Designing an antibody against a Pleistophoridae ribosomal protein

How does an antibody grip a surface where greasy and charged side chains sit side by side? Covering the hydrophobic ones is favorable, but any polar neighbor that loses its water needs a new partner. That is the problem posed by a patch of loops and helix on our target, the ribosomal protein eL8/eL30/eS12/Gadd45 domain-containing protein from Pleistophoridae. All structures and binding effects here are computed, with nothing measured.

Here is the target: MTEQVYAPIIDDTFTLKDAITQVLKISSSNNKLKCGIRQVTKTLLRSDAKMVFISKEIDDKYRAVVVGLSKKSGVPVVVIESGDELADMAQLGRTTLADVKKMPKCSAVAVTDFVKHSVGRTYIEQMMSKGKLGMVE

And here is the starting antibody Fv: VH: EVQLEQSGAELMKPGASVKISCKATGYTSTFFYDEWIKQRPGHSLEWIGEISLNYGEAYYNEKVKGKVTFTADASSNTAYMQLSSLTSEDSAVYYCARTNLDSTYWGQGTTLTVSS VL: DIELTQSPATLSVTPGDSVSLSCRASQSVLIFLHWYQQKSHESPRLLIKYAKTLESGIPSRFSGSGSGTDFTLSINSVETEDFGVYFCQQLGDDQKTFGGGTKLDIK

Predicted starting complex, target first:
């Protein structure tokens, strides 16, 4: 669980989960989201990552790699309580009618481009600027 | 206290370009966007776009593509809006605003008049 | 393209009356709606942020309500200093459009 920041003036109807979901949906819809440990690692090595999200349930060896690479690159890492929650946030752009798309479960996700401004992005970045979100060691 | 000061009024001819500045003072080290808003006499407010002061990323109203360019100088806490190929329809008051999740500060406005 | 429709266009009231101004979005903007007041020859002033949060320094007679597509700015016991134009602005997408405004005339 992320620590609650004492600054935001947004009530119960827009939560940190909603903010992350909004950001991931925008990037995914524009093909700017990388899903899975292998893709996230490649993205970090190319210096293409803007922000990384990992599940608390990620295998320890993969966590060490992702966190280590992100730290070297100065890329913020956000920790999500469960892999189901992260996969849910990453899948909110699914098409259902004639063209059903299923995304695999992901323990790690990388944003390569935020594409456009959103309240969700502002929320995340403001919490991080106050040291209340992200993993920087 | 954060205060925004915009550059002075401009009288321009059609086809010219103009650059309007917005300088913040009393600015603490925090994340802000510089927003630009147009208001023609007797009309509503029109959002033109914004630039992230921390990252230099600019986002525009789709209606102003190719007309407007945003830049920023983080060292002087100044954002700029350049309007090109001016027409009489660009005659308006232009406001800057500095915004984040919690705060909004407005400049005093810059009047642009485009006449032949 | 999210359009905001404000109604009424003009509202004439006597000081002491209570009024409600409407802003309707063409699609949901959740709670991402701000209300502004603009007096003649002045910059806009933020009154309400995120549908219902009163901005610091704004009198408590102002309040906001609604979510999704239907939003209301309420002024309890209008004062003579309240006349002017009121705008809503949505932040539900990246185009941050404004409504057309409601002019509040003191009668």
């Amino acid at each position: 669980m992320t620590e609650q920041v004492y600054a935001p003036i947004i009530d119960d109807t827009f939560t940190l989960k909603d903010a992350i979901t909004q950001v991931l949906k925008i990037s995914s819809s524009n093909n700017k989201l990388k899903c899975g440990i292998r893709q996230v690692t490649k993205t970090l090595l190319r210096s293409d990552a803007k922000m990384v999200f990992i599940s608390k349930e990620i295998d320890d060896k993969y966590r060490a790699v992702v966190v280590g690479l992100s730290k070297k690159s100065g890329v913020p890492v956000v920790v999500i309580e469960s892999g189901d929650e992260l996969a849910d946030m990453a899948q909110l752009g699914r098409t259902t009618l004639a063209d059903v798309k299923k995304m695999p479960k992901c323990s790690a996700v990388a944003v390569t481009d935020f594409v456009k401004h959103s309240v969700g992005r502002t929320y995340i970045e403001q919490m991080m600027s106050k040291g209340k979100l992200g993993m920087v060691e | 206290e954060v205060q925004l000061e915009q550059s002075g009024a401009e009288l321009m001819k059609p086809g010219a370009s103009v650059k309007i500045s917005c300088k913040a003072t009393g600015y603490t080290s925090t994340f802000f966007y510089d927003e630009w808003i147009k208001q023609r006499p007797g009309h509503s407010l029109e959002w033109i776009g914004e630039i992230s002061l921390n990252y230099g990323e600019a986002y525009y109203n789709e209606k102003v593509k190719g007309k407007v360019t945003f830049t920023a100088d983080a060292s002087s806490n100044t954002a700029y809006m350049q309007l090109s190929s001016l027409t009489s329809e660009d005659s308006a008051v232009y406001y800057c605003a500095r915004t984040n999740l919690d705060s909004t500060y407005w400049g005093q406005g810059t009047t642009l008049t485009v006449s032949s | 393209d999210i359009e905001l429709t404000q109604s009424p266009a003009t509202l004439s009231v006597t000081p002491g009356d209570s009024v409600s101004l409407s802003c309707r979005a063409s699609q949901s903007v959740l709670i991402f709606l701000h209300w502004y007041q603009q007096k003649s020859h002045e910059s806009p002033r933020l009154l309400i942020k995120y549908a219902k949060t009163l901005e610091s320094g704004i009198p408590s007679r102002f309040s906001g309500s609604g979510s999704g597509t239907d939003f209301t700015l309420s002024i309890n016991s209008v004062e003579t200093e309240d006349f002017g134009v009121y705008f809503c602005q949505q932040l539900g997408d990246d185009q941050k459009t404004f409504g057309g405004g409601t002019k509040l005339d003191i009668k």

Residues are numbered sequentially along each chain, not by an antibody scheme. Each step alters the best design so far, which we call the baseline.

Step 1 is light-chain I31G, in CDR-L1, where the isoleucine only grazes target Ile10, Asp11 and Thr13. The design ranks about the same, so the baseline stays. The antibody sits differently, with the glycine backbone hydrogen bonding to target Asp18. The isoleucine apparently contributes little that cannot be replaced.

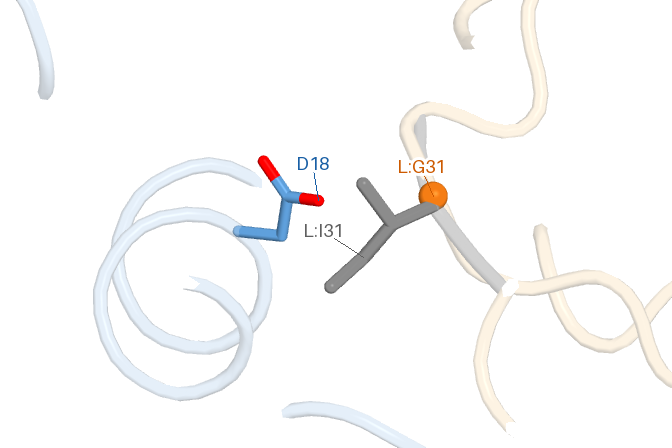
Light-chain I31G near target Asp18, with the old binder laid onto the new pose, the old side chain in gray, the new residue in orange and the target in blue. Each close-up shows one of several predicted models, with close polar atoms joined by dashes; the text goes by what most predictions agree on, which may be fewer bonds.

Step 2 is heavy-chain F31R + light-chain L30K. The phenylalanine, in CDR-H1, rests against target Glu125, while the leucine, in CDR-L1, brushes target Phe14. The pair ranks far worse and is dropped. No reliable binding geometry emerges, so contacts cannot tell us which swap of a hydrophobic group for a charge is responsible.

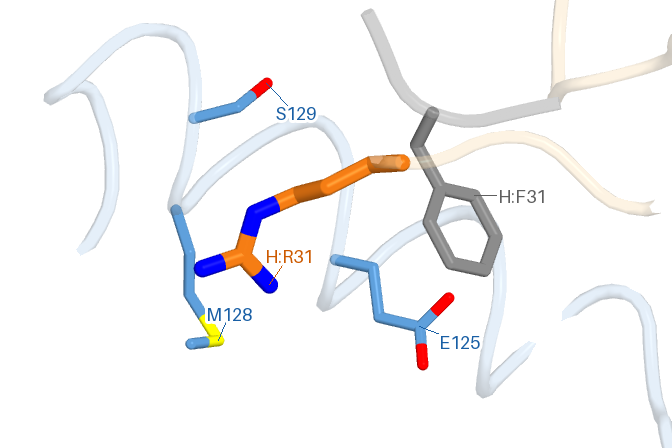
Heavy-chain F31R with target Glu125, Met128 and Ser129.

Step 3 is heavy-chain F31Y + light-chain F32H. The first phenylalanine meets target Glu125, and the second lies against target Phe14 and Val119. This is predicted to destabilize the complex greatly, and the antibody's placement becomes uncertain. A smaller, more polar histidine may suit that hydrophobic patch poorly, but the two effects are entangled.

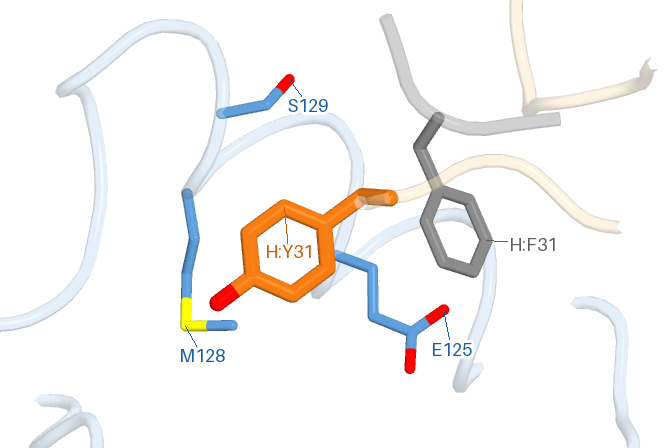
Heavy-chain F31Y with target Glu125, Met128 and Ser129.

Step 4 is light-chain L30R, replacing the leucine that skims target Phe14. The modelled interface improves, and this becomes the baseline. Arginine now lies against Phe14, perhaps because its long chain and flat, charged tip complement an aromatic ring. Elsewhere, heavy-chain Tyr55 gains a hydrogen bond to target Glu125, and heavy-chain Leu101 reaches target Ile9.

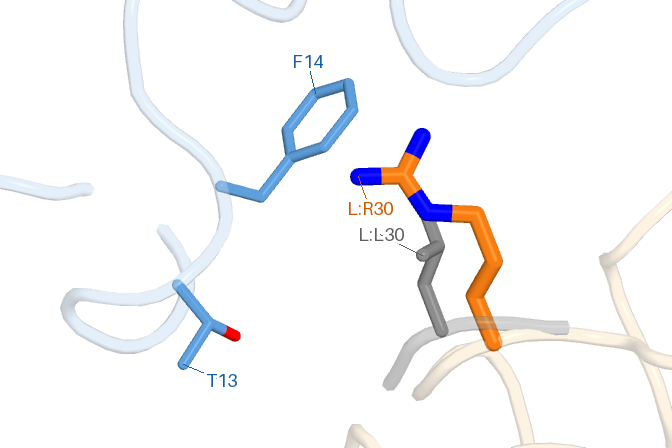
Light-chain L30R beside target Thr13 and Phe14.

Step 5 is heavy-chain E50N + N100Q. The glutamate, in CDR-H2, touches and hydrogen bonds to target His117, and the asparagine, in CDR-H3, contacts target Gln126. The variant is predicted to bind far more weakly and cannot be placed with confidence. Shortening and neutralizing the glutamate could deprive His117 of a partner, although the longer glutamine may also interfere.

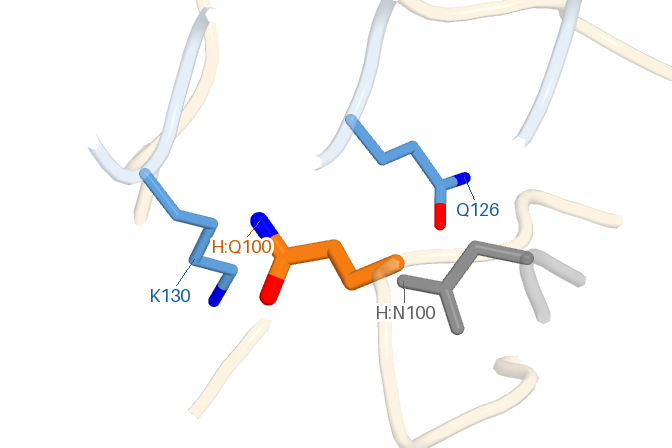
Heavy-chain N100Q with target Gln126 and Lys130.

Step 6 is heavy-chain Y59K + light-chain D94S. The tyrosine, in CDR-H2, leans on target His117 and hydrogen bonds to target Arg121. The aspartate, in CDR-L3, touches target Lys116. The pair is predicted to stabilize the complex, and both changes enter the baseline. The new lysine hydrogen bonds to the backbone of target Val115, and serine keeps the Lys116 contact.

The heavy-chain contacts also rearrange. Its Phe32 settles against target Glu125 and Gln126 as its Phe31 leaves Glu125. Its Tyr33 and Glu50 lose hydrogen bonds to target His117, and Tyr33 gains one to target Arg121. The benefit may lie in this rearrangement, but we cannot credit either change alone.

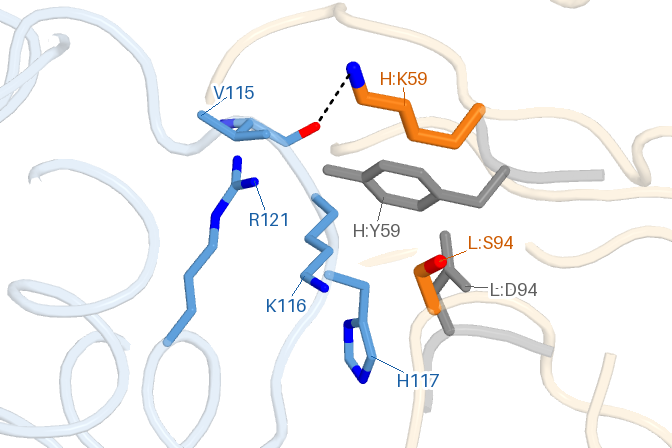
Heavy-chain Y59K + light-chain D94S with target Val115, Lys116, His117 and Arg121.

Step 7 is heavy-chain E50N + light-chain F32I. The glutamate still touches target His117, and the phenylalanine covers target Phe14 and Val119. The design ranks far worse, with no dependable model of the complex. Isoleucine is hydrophobic but lacks a flat ring, which may matter, as may the missing negative charge.

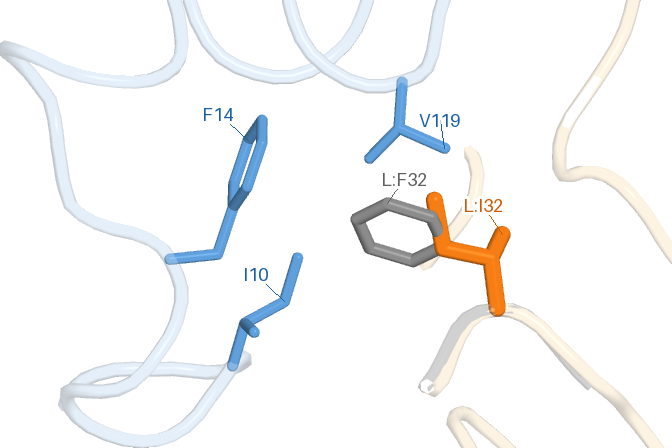
Light-chain F32I, laid onto the earlier design's pose, with target Ile10, Phe14 and Val119.

Step 8 is heavy-chain K59Y + light-chain I31F. The lysine bonds to the backbone of target Val115, while the isoleucine hardly reaches target Ile10, Asp11 and Thr13. The result is predicted to bind more tightly and becomes the baseline. The restored tyrosine contacts target Lys116 and His117 and hydrogen bonds to Arg121. The new phenylalanine spreads over target Ile10, Asp11 and Phe14, and light-chain Lys96 gains a hydrogen bond to target His117. Both rings plausibly cover more surface, though their shares are unknown.

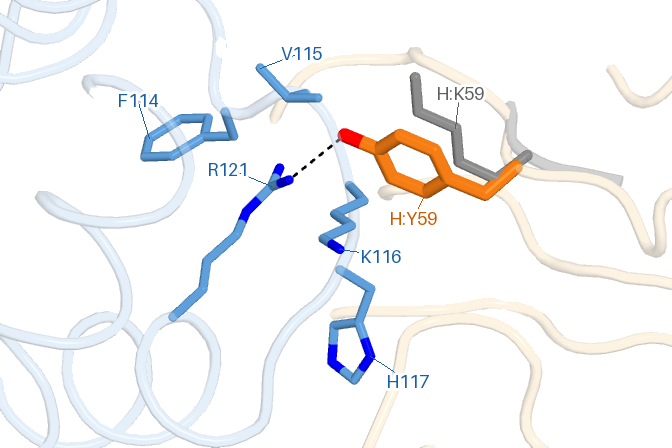
Heavy-chain K59Y with target Phe114 through His117 and Arg121.

Step 9 is heavy-chain F31Y alone, at a position that now has no consistent contact with the target. The modelled interface deteriorates sharply. Tyrosine reaches target Ser129, while neighboring heavy-chain Phe32 loses its hold on target Glu125, Gln126 and Ser129. A single added hydroxyl seems to buy a new contact at the cost of a more valuable one.

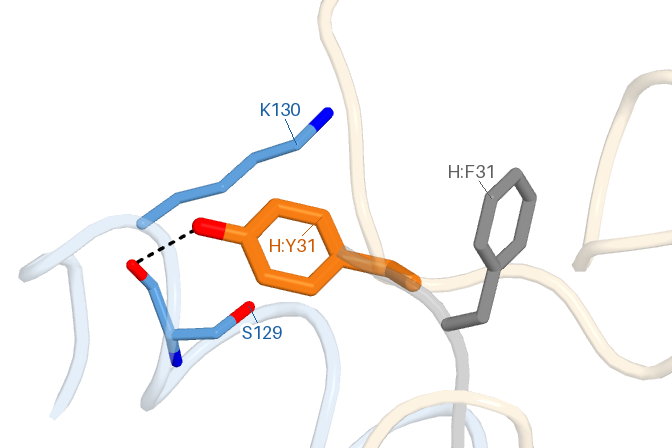
Heavy-chain F31Y near target Ser129 and Lys130.

Step 10 is heavy-chain F31Y + light-chain L91I. The phenylalanine has no regular target partner, and the leucine, in CDR-L3, grazes target Val119. This ranks far worse. Isoleucine remains just as peripheral, while tyrosine meets target Glu125 and Ser129 and heavy-chain Phe32 again loses its helix contacts. Given step 9, the tyrosine is probably sufficient to explain the loss.

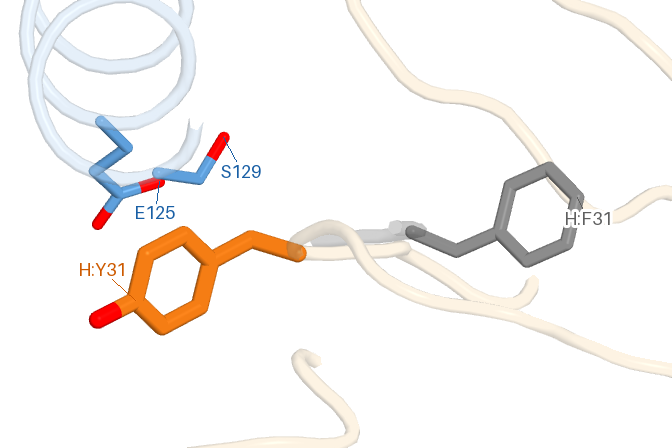
Heavy-chain F31Y with target Glu125 and Ser129.

Step 11 is light-chain D93G, removing a CDR-L3 side chain with no lasting target contact. The ranking is essentially unchanged, and we keep the aspartate. Glycine lightly touches target His117, which gains a hydrogen bond to the backbone of light-chain Leu91 but loses its packing with heavy-chain Tyr33, Glu50 and Tyr59. The gains and losses may simply cancel.

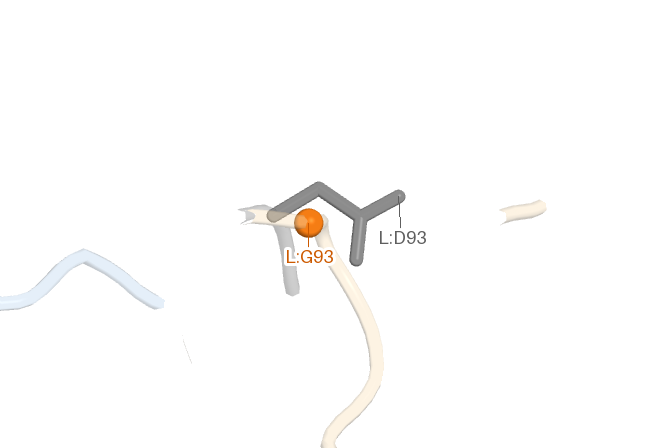
Light-chain D93G, with no target residue close enough to be drawn.

Step 12 is light-chain R30Y, replacing the arginine that rests on target Phe14. The variant is predicted to bind much more weakly, and its position on the target is unresolved. Since arginine outranks both leucine and tyrosine, flexible reach or charge may matter more here than hydrophobic bulk. Lysine, tried only alongside another change, cannot settle which.

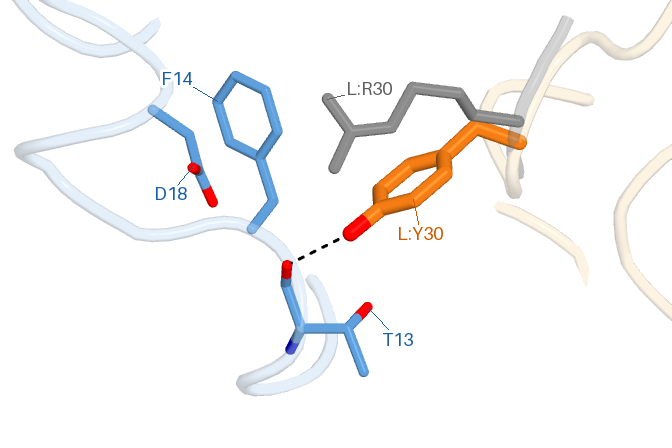
Light-chain R30Y with target Thr13, Phe14 and Asp18.

Step 13 is heavy-chain Y59N + light-chain S94M. The tyrosine engages target Lys116, His117 and Arg121, and the serine touches Lys116. The changes are predicted to destabilize the complex severely, leaving no trustworthy arrangement to inspect. Asparagine may be too short to stand in for tyrosine, or methionine may crowd the target loop.

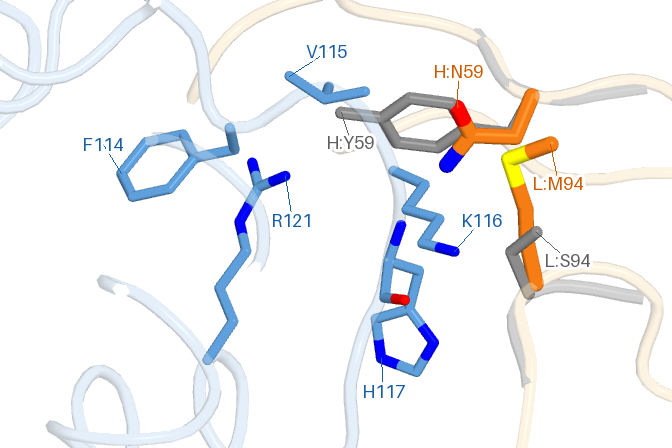
Heavy-chain Y59N + light-chain S94M, laid onto the earlier design's pose, with target Phe114 through His117 and Arg121.

Step 14 is heavy-chain D102T, in CDR-H3, where the aspartate touches target Ile9 and hydrogen bonds to target Gln126. The modelled interface deteriorates greatly. Threonine keeps the hydrogen bond but not the Ile9 contact, and heavy-chain Phe32 comes off the helix as heavy-chain Phe31 returns to target Glu125. The aspartate's charge or unbranched shape may help hold the neighboring loops in place.

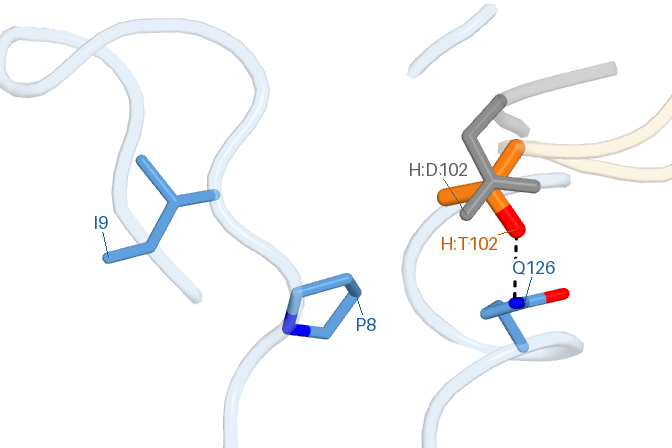
Heavy-chain D102T with target Pro8, Ile9 and Gln126.

Step 15 is heavy-chain Y55P + L101I. The tyrosine, in CDR-H2, lies against target Lys50 and Phe114 and hydrogen bonds to the Lys50 backbone. The leucine, in CDR-H3, nestles among target Thr122, Tyr123 and Gln126. The design ranks far worse. The antibody shifts, proline makes no sustained contact, and isoleucine loses Thr122 while keeping the other contacts and a backbone hydrogen bond to Gln126. Heavy-chain Phe32 again leaves the helix. Either proline's rigid little ring or isoleucine's different branching could be at fault.

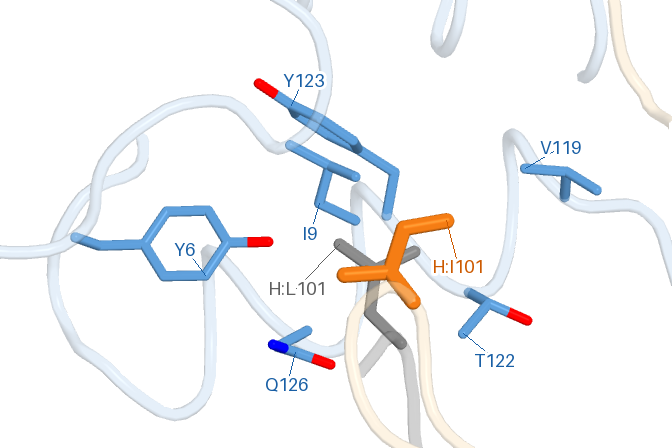
Heavy-chain L101I with target Tyr6, Ile9, Val119, Thr122, Tyr123 and Gln126.

Step 16 is heavy-chain Y59R + light-chain K96E. The tyrosine spans target Lys116, His117 and Arg121, and the lysine, in CDR-L3, touches and hydrogen bonds to His117. Predicted binding is far weaker, and no convincing docked structure results. Arginine could be repelled by the target's positive charges, but lysine was tolerated there in step 6, so its shape or the light-chain charge reversal may matter more.

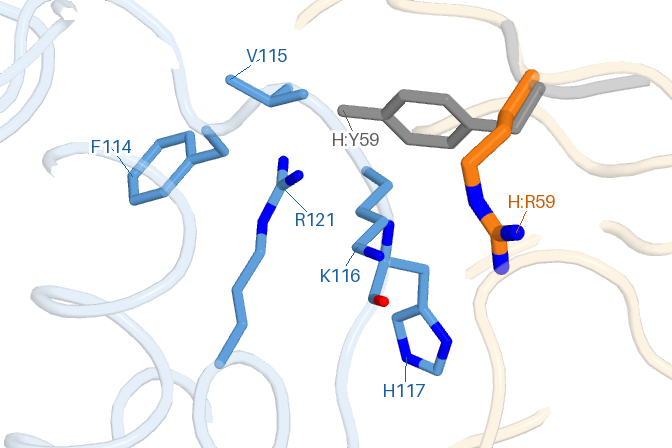
Heavy-chain Y59R, laid onto the earlier design's pose, with target Phe114 through His117 and Arg121.

Step 17 is heavy-chain F32L + Y33H, in CDR-H1. The phenylalanine lies along target Glu125, Gln126 and Ser129, while the tyrosine contacts target His117 and hydrogen bonds to Arg121. The pair ranks far worse, and how it would sit is unclear. Both replacements are smaller and may fall short of those partners.

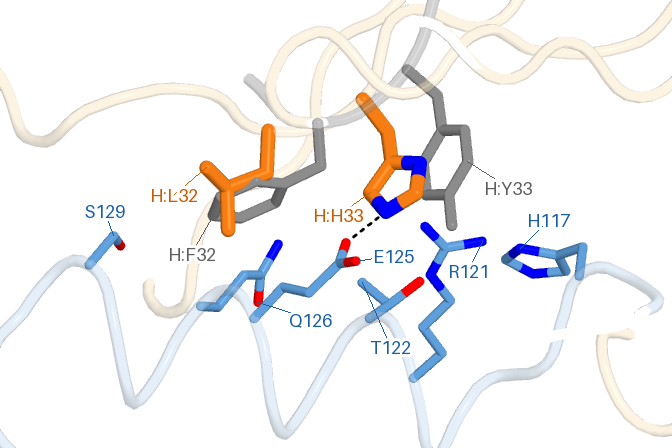
Heavy-chain F32L + Y33H with target His117, Arg121, Thr122, Glu125, Gln126 and Ser129.

The best design is therefore the baseline from step 8, which ranks far better than the start and has a confidently predicted interface. It carries light-chain L30R + I31F + D94S, with the heavy chain back at its original sequence.

Here is that design: VH: EVQLEQSGAELMKPGASVKISCKATGYTSTFFYDEWIKQRPGHSLEWIGEISLNYGEAYYNEKVKGKVTFTADASSNTAYMQLSSLTSEDSAVYYCARTNLDSTYWGQGTTLTVSS VL: DIELTQSPATLSVTPGDSVSLSCRASQSVRFFLHWYQQKSHESPRLLIKYAKTLESGIPSRFSGSGSGTDFTLSINSVETEDFGVYFCQQLGDSQKTFGGGTKLDIK

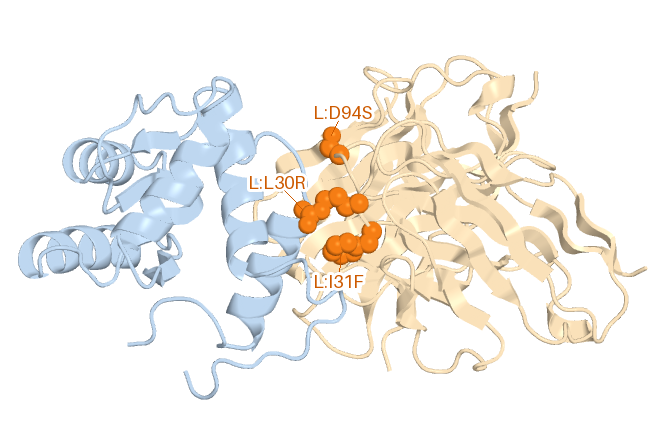
The whole final complex, with the target in pale blue, the binder in pale orange and the side chains that differ from the start as orange spheres.

So what does this target want? Around target Ile9, Ile10, Phe14 and Val119, the predictions favor an aromatic cover from light-chain Phe31, Phe32 and Tyr50, edged by light-chain Arg30 on Phe14 and a salt bridge from light-chain Lys52 to target Asp11. Around target Lys116, His117 and Arg121, they favor rings and polar partners: heavy-chain Tyr33, Tyr59, Glu50 and Glu57, with light-chain Ser94 and Lys96. Along the target helix they favor heavy-chain Phe32, Leu101 and Asp102, while heavy-chain Tyr55 covers target Lys50 and Phe114. Many of these preferences rest on paired changes or on modelled contacts alone.

The clearest things to avoid, each tested singly, are tyrosine at heavy-chain 31, tyrosine at light-chain 30 and threonine at heavy-chain 102. More broadly, the predictions favor keeping the contacting aromatic rings intact and avoiding any change, even a conservative one, that draws heavy-chain Phe32 off the helix.